Fitting a minibinder to a GNAT-family toxin

A phenylalanine on a loop marked this site, offering a broad aromatic face among mostly polar neighbours. It belonged to our target, the GNAT-family toxin component of a toxin-antitoxin system from the Rhizobium/Agrobacterium group. Every structure and every change in binding described here was computed, and none was measured.

The target sequence was: MVAAFSSQRCLLCSPQERDLAQLVALRTDPHVRRYLGGPVSTEQSEARATLVISESGSHAVWAVHLKAVAPNCIGLVHIGPHHDEPDPELSYEFSPTVWGKGIAMEALQAVLTHAFDSLGHTRLVSETQAANLASRRLLERLGMKSEKTLERFGAEQVIYAIHRQPAG

The starting design, a 71-residue minibinder, was: MEEVELTEEELEKLAKIYREAYKREKVSSENVFEYITPKEIDEVLQEIEDKKLAKKIIKAYVNYRQKHKSF

Co-folded model of the target and the binder:
């Protein structure tokens, strides 16, 4: 299991069997998947969630829980390889129930701090569709800057990057 | 339980879609599971019209990842 850590409102911890239903719901939700190729079938989402849970001890992956109503998984954050970039990729999905409340920003800031301070990363990337203005604004508010574009399945993607800032 | 194995033709169908979508010229039926990430396979499987094949692929991929996690 990866180390758990917190933000003001969130606990970020290894995904577990108790999170299965919420993890399945993330990838079957058409709003969550709007810019990710659309919702996947329940069977695909179950297979994916099973993999996420089984690999949680050997990968940088966190279920995001609201502390006030824990256990209540409302998101998933992952740092892993990106084939187009040599640097690790930050990827994330959050339940629509928490959109517009600053929760994604808060959780992802905690993940970035953890990635730089505890995991020793010096640079992270993230890919989002150019049309996904909400995700782009979130990444920019996190301090990431767009570096290049590419195309997948007929949709333009933007690659954002952020570097660890030296203390002082 | 029985392993789910894909034929070479089934693996090549996955590899072809992945290679074209992500511009991975070196990807083939022999190495697609080594390259494709869990995030990417979700997107590629949406492009496979045969839903029975898509289900077979994701099950095989999960088995592959679990097998190689233990090393």
């Amino acid at each position: 299991m990866v180390a758990a850590f917190s933000s003001q409102r969130c606990l970020l911890c290894s995904p577990q069997e108790r999170d299965l239903a919420q993890l399945v719901a993330l990838r079957t939700d058409p709003h969550v998947r709007r810019y990710l190729g659309g919702p996947v079938s329940t069977e695909q989402s179950e297979a994916r969630a099973t993999l996420v849970i089984s690999e949680s001890g050997s990968h940088a992956v966190w279920a995001v829980h609201l502390k006030a109503v824990a256990p209540n998984c409302i998101g998933l954050v992952h740092i892993g390889p990106h084939h187009d970039e040599p640097d690790p990729e930050l990827s994330y999905e959050f339940s629509p129930t928490v959109w517009g409340k600053g929760i994604a920003m808060e959780a992802l800031q905690a993940v970035l701090t953890h990635a730089f301070d505890s995991l020793g990363h010096t640079r992270l990337v993230s890919e989002t569709q150019a049309a996904n203005l909400a995700s782009r604004r979130l990444l920019e508010r996190l301090g990431m800057k767009s570096e290049k574009t590419l195309e997948r399945f007929g949709a333009e993607q933007v690659i954002y990057a952020i570097h660890r800032q030296p203390a002082g | 339980m029985e392993e789910v194995e894909l034929t070479e033709e089934e693996l090549e169908k996955l590899a072809k879609i992945y290679r074209e979508a992500y511009k991975r010229e070196k990807v083939s039926s022999e190495n697609v599971f080594e390259y494709i990430t869990p995030k990417e396979i979700d997107e590629v499987l949406q492009e496979i019209e045969d839903k029975k094949l898509a289900k077979k692929i994701i099950k095989a991929y999960v088995n592959y990842r679990q097998k190689h996690k233990s090393f």

That phenylalanine was the target's Phe153, and the binder's first two helices met it. The second helix also reached the target's Arg27, Arg48 and the loop around Gly37, while the third lay along the target helix bearing Gln44, Ala47 and Leu51. Mutations always refer to the binder. Each variant was built on and compared with the best design so far, the reference, which was initially the starting design.

Q46A left predicted binding unchanged. In the binder's second helix, Gln46 had hydrogen-bonded to the backbone of the target's Gly37 and Pro39 and packed against Gly37 and Val40. Alanine kept only the Gly37 packing, suggesting that those hydrogen bonds added little net benefit.

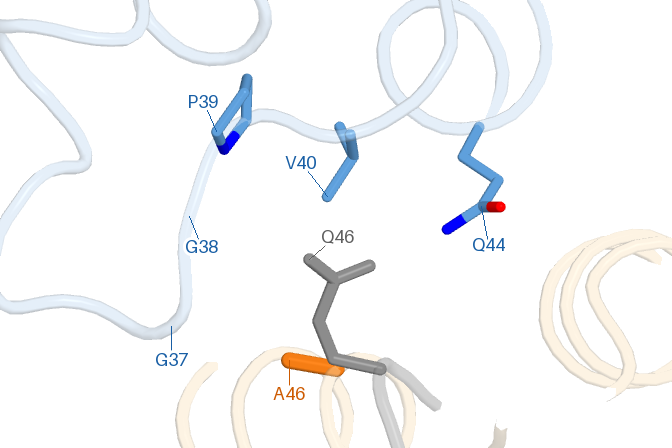
Q46A beside the target's Gly37, Pro39 and Val40, with the old side chain gray, the new one orange and target residues blue. Here and below, any dashes link polar atoms that lie close in one sampled model; the description keeps to bonds found in a majority of the models.

Between the reference and A21I/Q46E, the better predicted binder was the reference. Ala21, in the binder's first helix, had rested against the target's Phe153. The variant could not be placed reliably, so its contacts offered no explanation. Isoleucine may have crowded the ring, or glutamate, unable to donate hydrogen bonds, may have suited the target's glycine loop poorly.

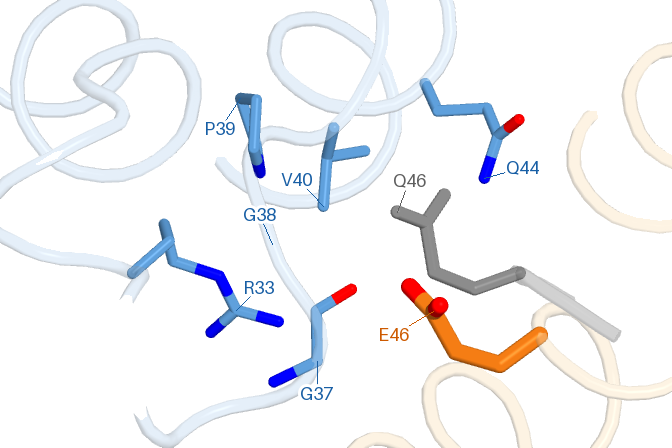
Q46E near the target's Arg33, Gly37, Pro39 and Val40.

Were the binder to take on D42L/E43A, the models indicated, binding would stay much the same. In its second helix, Asp42 had formed salt bridges with the target's Arg27 and Arg48, whereas leucine packed against Gln44 and Arg48. Alanine at binder position 43 still touched the target's Phe153. Nonpolar packing may have made up for the lost charge pairs.

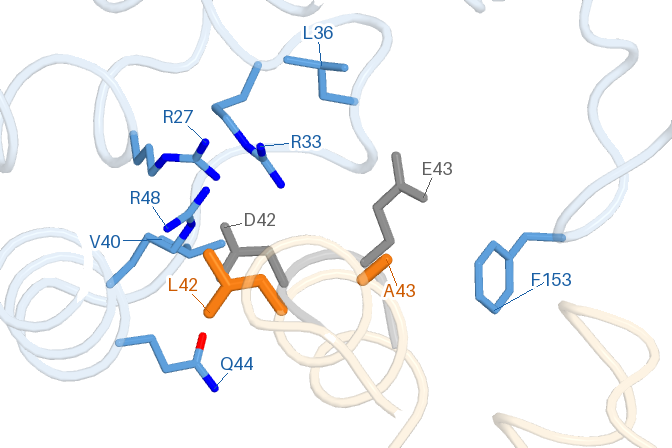
D42L/E43A with the target's Arg27, Gln44, Arg48 and Phe153.

I58M made no real difference to computed binding. Ile58, in the binder's third helix, had packed against the target's Gln44. The longer, more flexible methionine reached Arg48 too, but that extra contact brought no clear gain.

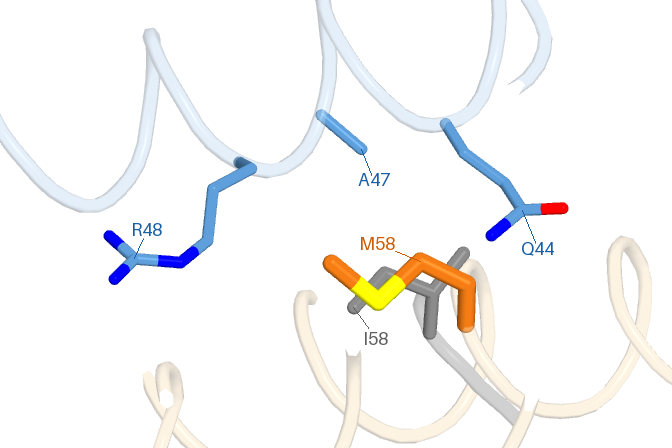
I58M facing the target's Gln44, Ala47 and Arg48.

Of the reference and E43M/Q46S, neither was predicted to bind better. Methionine at binder position 43 kept the contact with the target's Phe153 and added Leu36. Serine at 46, like alanine earlier, gave up the backbone hydrogen bonds and retained the target's Gly37. Both positions appeared fairly tolerant, although a gain and a loss could have cancelled.

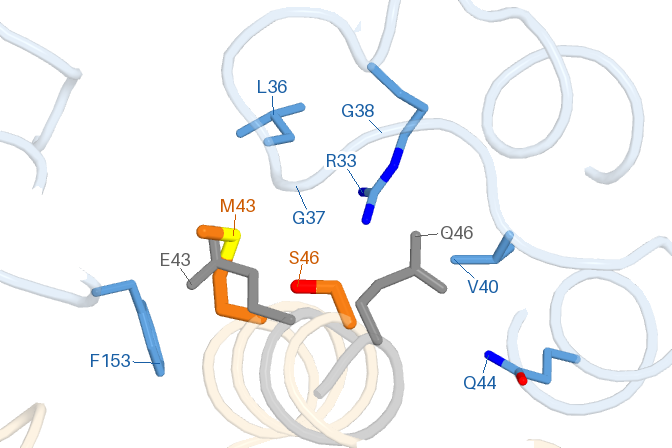
E43M/Q46S near the target's Leu36, Gly37, Val40 and Phe153.

With Y22F, the expected result was no change in binding. Tyr22, in the binder's first helix, had packed against the target's Arg152 and Phe153. Phenylalanine kept both and also touched His83, so the hydroxyl seemed dispensable.

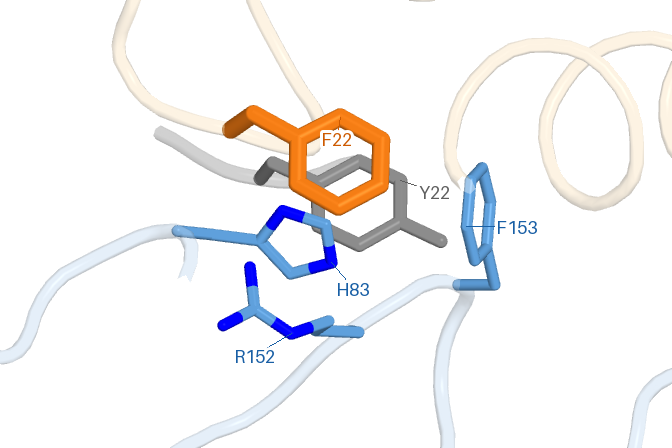
Y22F among the target's His83, Arg152 and Phe153.

V4I/R24K left modelled binding about where it was. Binder position 4 made no steady contact with either side chain. Arg24, on a binder loop, had packed against the target's His83 and paired with Asp84, while lysine instead hydrogen-bonded to the His83 backbone. The salt bridge was apparently replaceable.

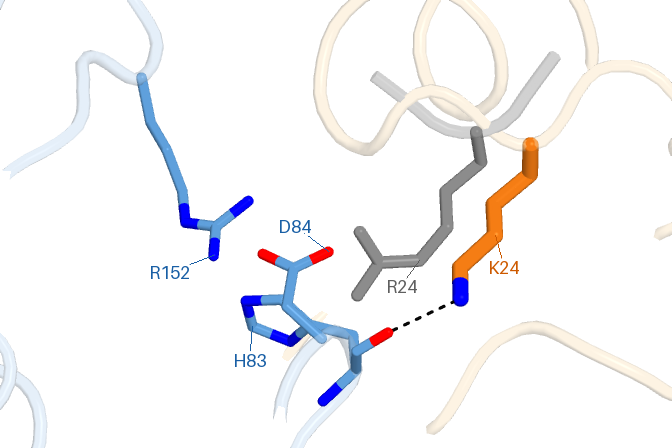
R24K beside the target's His83, Asp84 and Arg152.

When Y22F/R24K was set against the reference, neither came out ahead in predicted binding. The binder's Phe22 now packed only against the target's His83, and Lys24 merely grazed that residue. Elsewhere, the binder's Lys59 gained a salt bridge to the target's Glu43, which may have offset the losses.

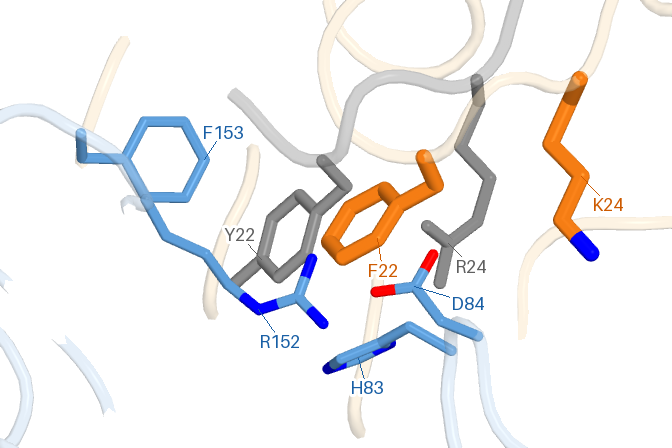
Y22F/R24K with the target's His83, Asp84, Arg152 and Phe153.

Were the binder to adopt R65Y, the predicted result would be a loss of binding. Arg65, in its third helix, had lain against the target's Leu51 and formed a salt bridge with Glu55. No dependable arrangement emerged with tyrosine. A rigid, neutral ring probably could not replace a flexible chain ending in a positive charge.

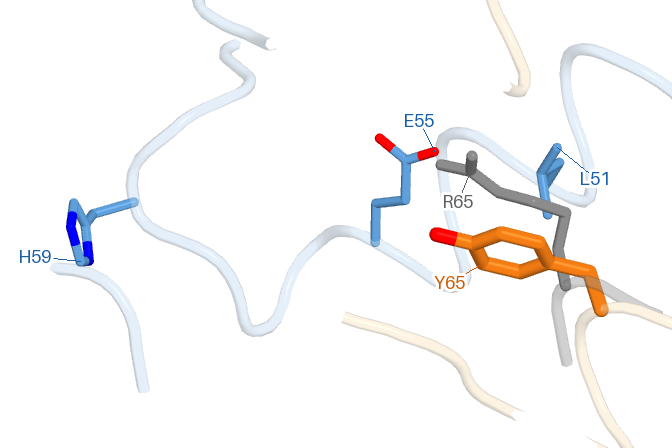
R65Y facing the target's Leu51, Glu55 and His59.

I17E/Y18K weakened predicted binding. In the binder's first helix, Ile17 and Tyr18 had only brushed the target's Phe153 and His83, respectively. The variant's position was uncertain, and such faint contacts did not explain the loss. Replacing two largely nonpolar side chains with charges may have disturbed the binder's own packing.

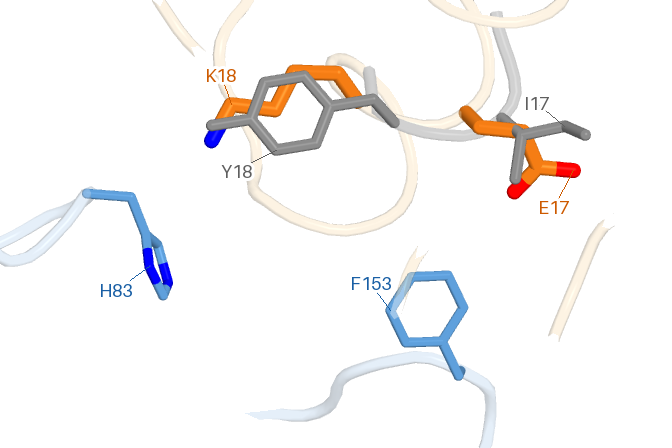
I17E/Y18K near the target's His83 and Phe153.

Comparing the reference with K69N, the calculations preferred neither. Lys69, in the binder's tail, had no steady partner, and asparagine only skimmed the target's Glu55, consistent with a position at the edge of the interface.

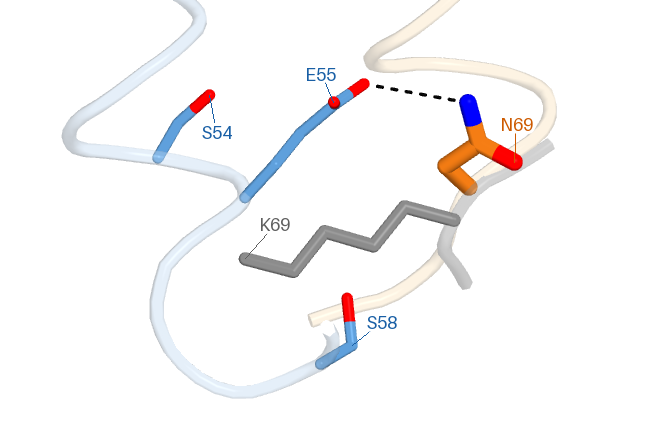
K69N near the target's Ser54, Glu55 and Ser58.

With Q66I, the expected result was an improvement in binding, and this variant became the reference. Gln66, in the binder's third helix, had lightly touched the target's Thr50 and Ser54, and isoleucine lightly touched Leu51 and Ser54. Elsewhere, the binder's Ile58 gained the target's Arg48 as Pro38 lost it, and Gln46 moved a hydrogen bond from the target's Pro39 to Gly38. A nonpolar side chain near Leu51 may have seated the helix better, but the direct contacts were too slight to establish that.

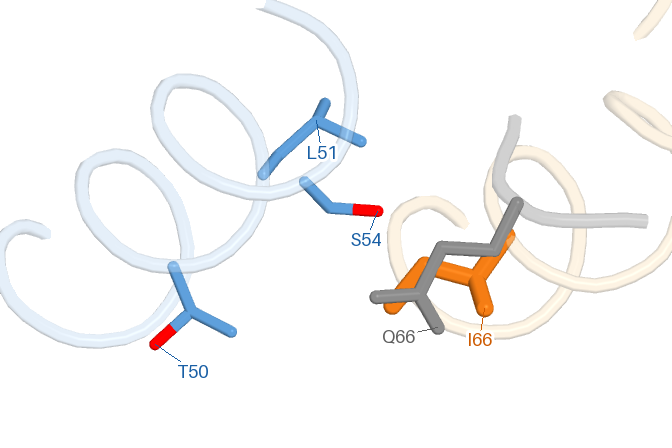
Q66I beside the target's Thr50, Leu51 and Ser54.

D42E/Q46E lowered computed binding. The binder's Asp42 had paired with the target's Arg27 and Arg48, and Gln46 had hydrogen-bonded to the Gly37 and Gly38 backbone. The variant yielded no trustworthy complex. Both variants containing Q46E had now lost ground, whereas alanine and serine were tolerated. That suggested a poor fit between negative charge and the loop's carbonyls, although Q46E was never tested alone.

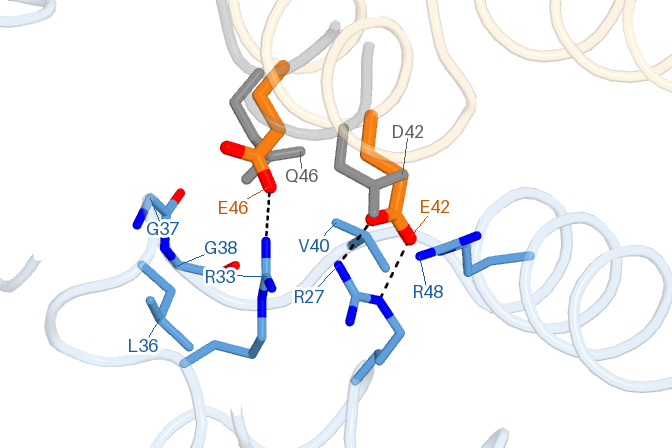
D42E/Q46E with the target's Arg27, Gly37, Gly38 and Arg48.

Of the reference and V62F, the better predicted binder was the reference, by a wide margin. Val62, in the binder's third helix, had nestled against the target's Ala47 and Leu51. With phenylalanine, the model found no convincing placement. The ring was probably too large for a spot where two helices approached closely.

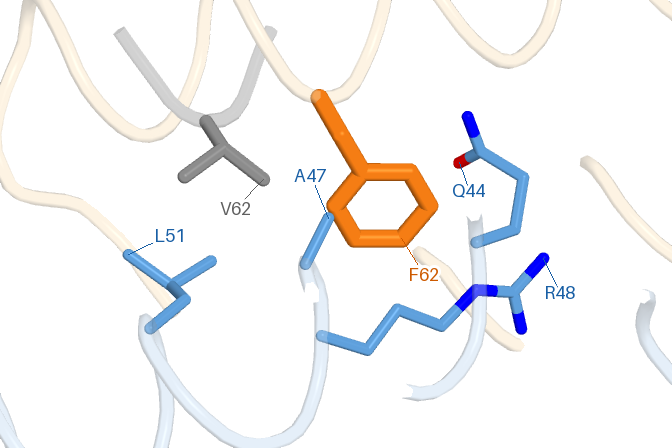
V62F facing the target's Gln44, Ala47, Arg48 and Leu51.

Were the binder to take on A21G/K51Q, the predicted result would be a large improvement in binding, so this pair was carried forward. Where Ala21 had packed against the target's Phe153, glycine formed a backbone-to-backbone hydrogen bond with it. The binder's Ile17 also settled against that ring, and Thr37 against the target's His83, though Arg24 drew near the like-charged target Arg152. Binder position 51 made no steady contact before or after. Removing a methyl group plausibly allowed a closer approach, which would fit the earlier loss with isoleucine, but neither mutation was tried separately.

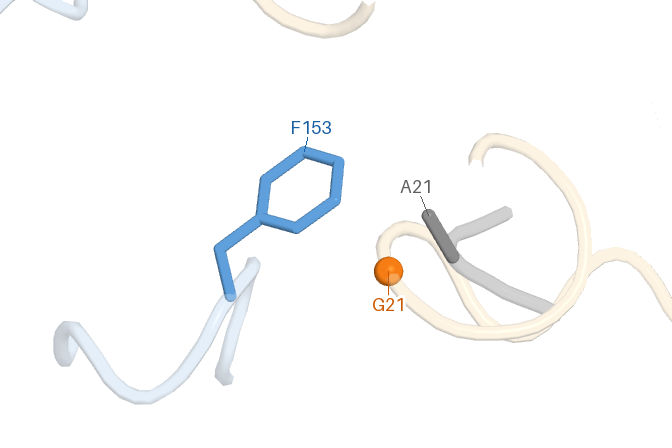
A21G beside the target's Phe153.

K55A/I58M strengthened predicted binding and became the reference. In the binder's third helix, Lys55 had formed a salt bridge with the target's Glu43, whereas alanine simply packed against Glu43 and Gln44. Methionine at 58 kept the target's Gln44 and Arg48 but lost Ala47. Farther away, the binder's Glu40 gained a hydrogen bond to the target's His83, and Arg24 left Arg152, although the binder's Glu43 neared the target's Glu127, another acid. I58M had been neutral in the starting design, so the gain could have come from alanine, the pairing or the changed background.

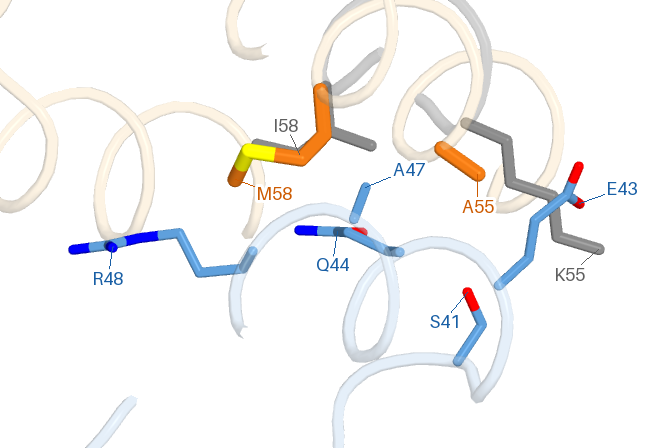
K55A/I58M facing the target's Glu43, Gln44, Ala47 and Arg48.

Between the reference and S28T/E47Q, neither was the better predicted binder. Position 28, on a binder loop, remained without a steady target contact. In the second helix, glutamine at 47 packed against the target's Phe153 as glutamate had, suggesting that charge mattered little there.

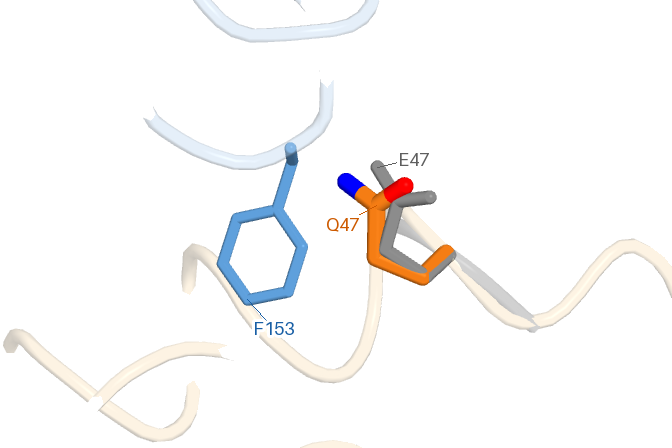
E47Q beside the target's Phe153.

With E40H, the expected result was a loss of binding. Glu40, in the binder's second helix, had both packed against and hydrogen-bonded to the target's His83. Histidine kept only the packing. The binder's Tyr18 gained a hydrogen bond to His83, evidently without compensating, so the carboxylate seemed the better partner for that ring.

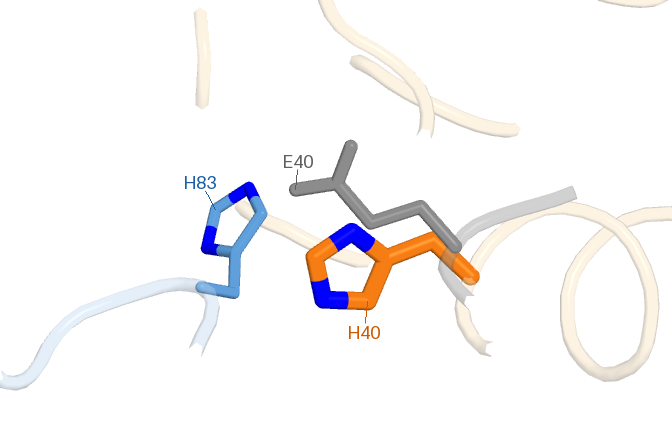
E40H beside the target's His83.

The best design overall thus carried A21G/K51Q/K55A/I58M/Q66I. It was predicted to bind far better than the start, with a confidently modelled interface.

Its sequence was: MEEVELTEEELEKLAKIYREGYKREKVSSENVFEYITPKEIDEVLQEIEDQKLAAKIMKAYVNYRIKHKSF

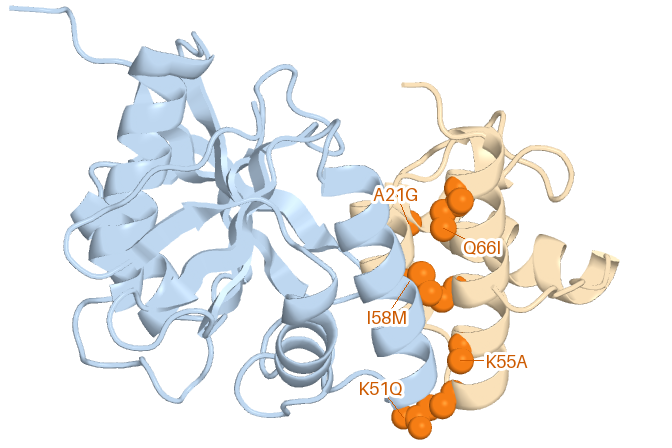
The whole final complex, with the target pale blue, the binder pale orange and side chains that differ from the start as orange spheres.

So what did this target want? Along its Ala47 and Leu51 helix, the predictions favored a compact nonpolar valine at binder position 62, arginine at 65 to reach the target's Glu55, and isoleucine at 66. Alanine at 55 with methionine at 58 suited the stretch around the target's Gln44. Around the target's Phe153, they favored glycine at binder position 21, introduced together with glutamine at 51, and flanked by Ile17 and an aromatic ring at 22. At the target's His83, they favored a hydrogen-bonding glutamate from binder position 40.

The binder's Asp42 and Gln46 anchored the target's arginines and glycine loop in the final model, yet variants with leucine at 42, or alanine or serine at 46, had held their own. The predictions argued against aromatic rings at binder positions 62 and 65 and histidine at 40. Less certainly, since these came in pairs, they also argued against bulk at 21, charges at 17 and 18, and glutamate at 42 or 46. Overall, they favored a close fit and a few well-placed polar partners over simply adding contacts.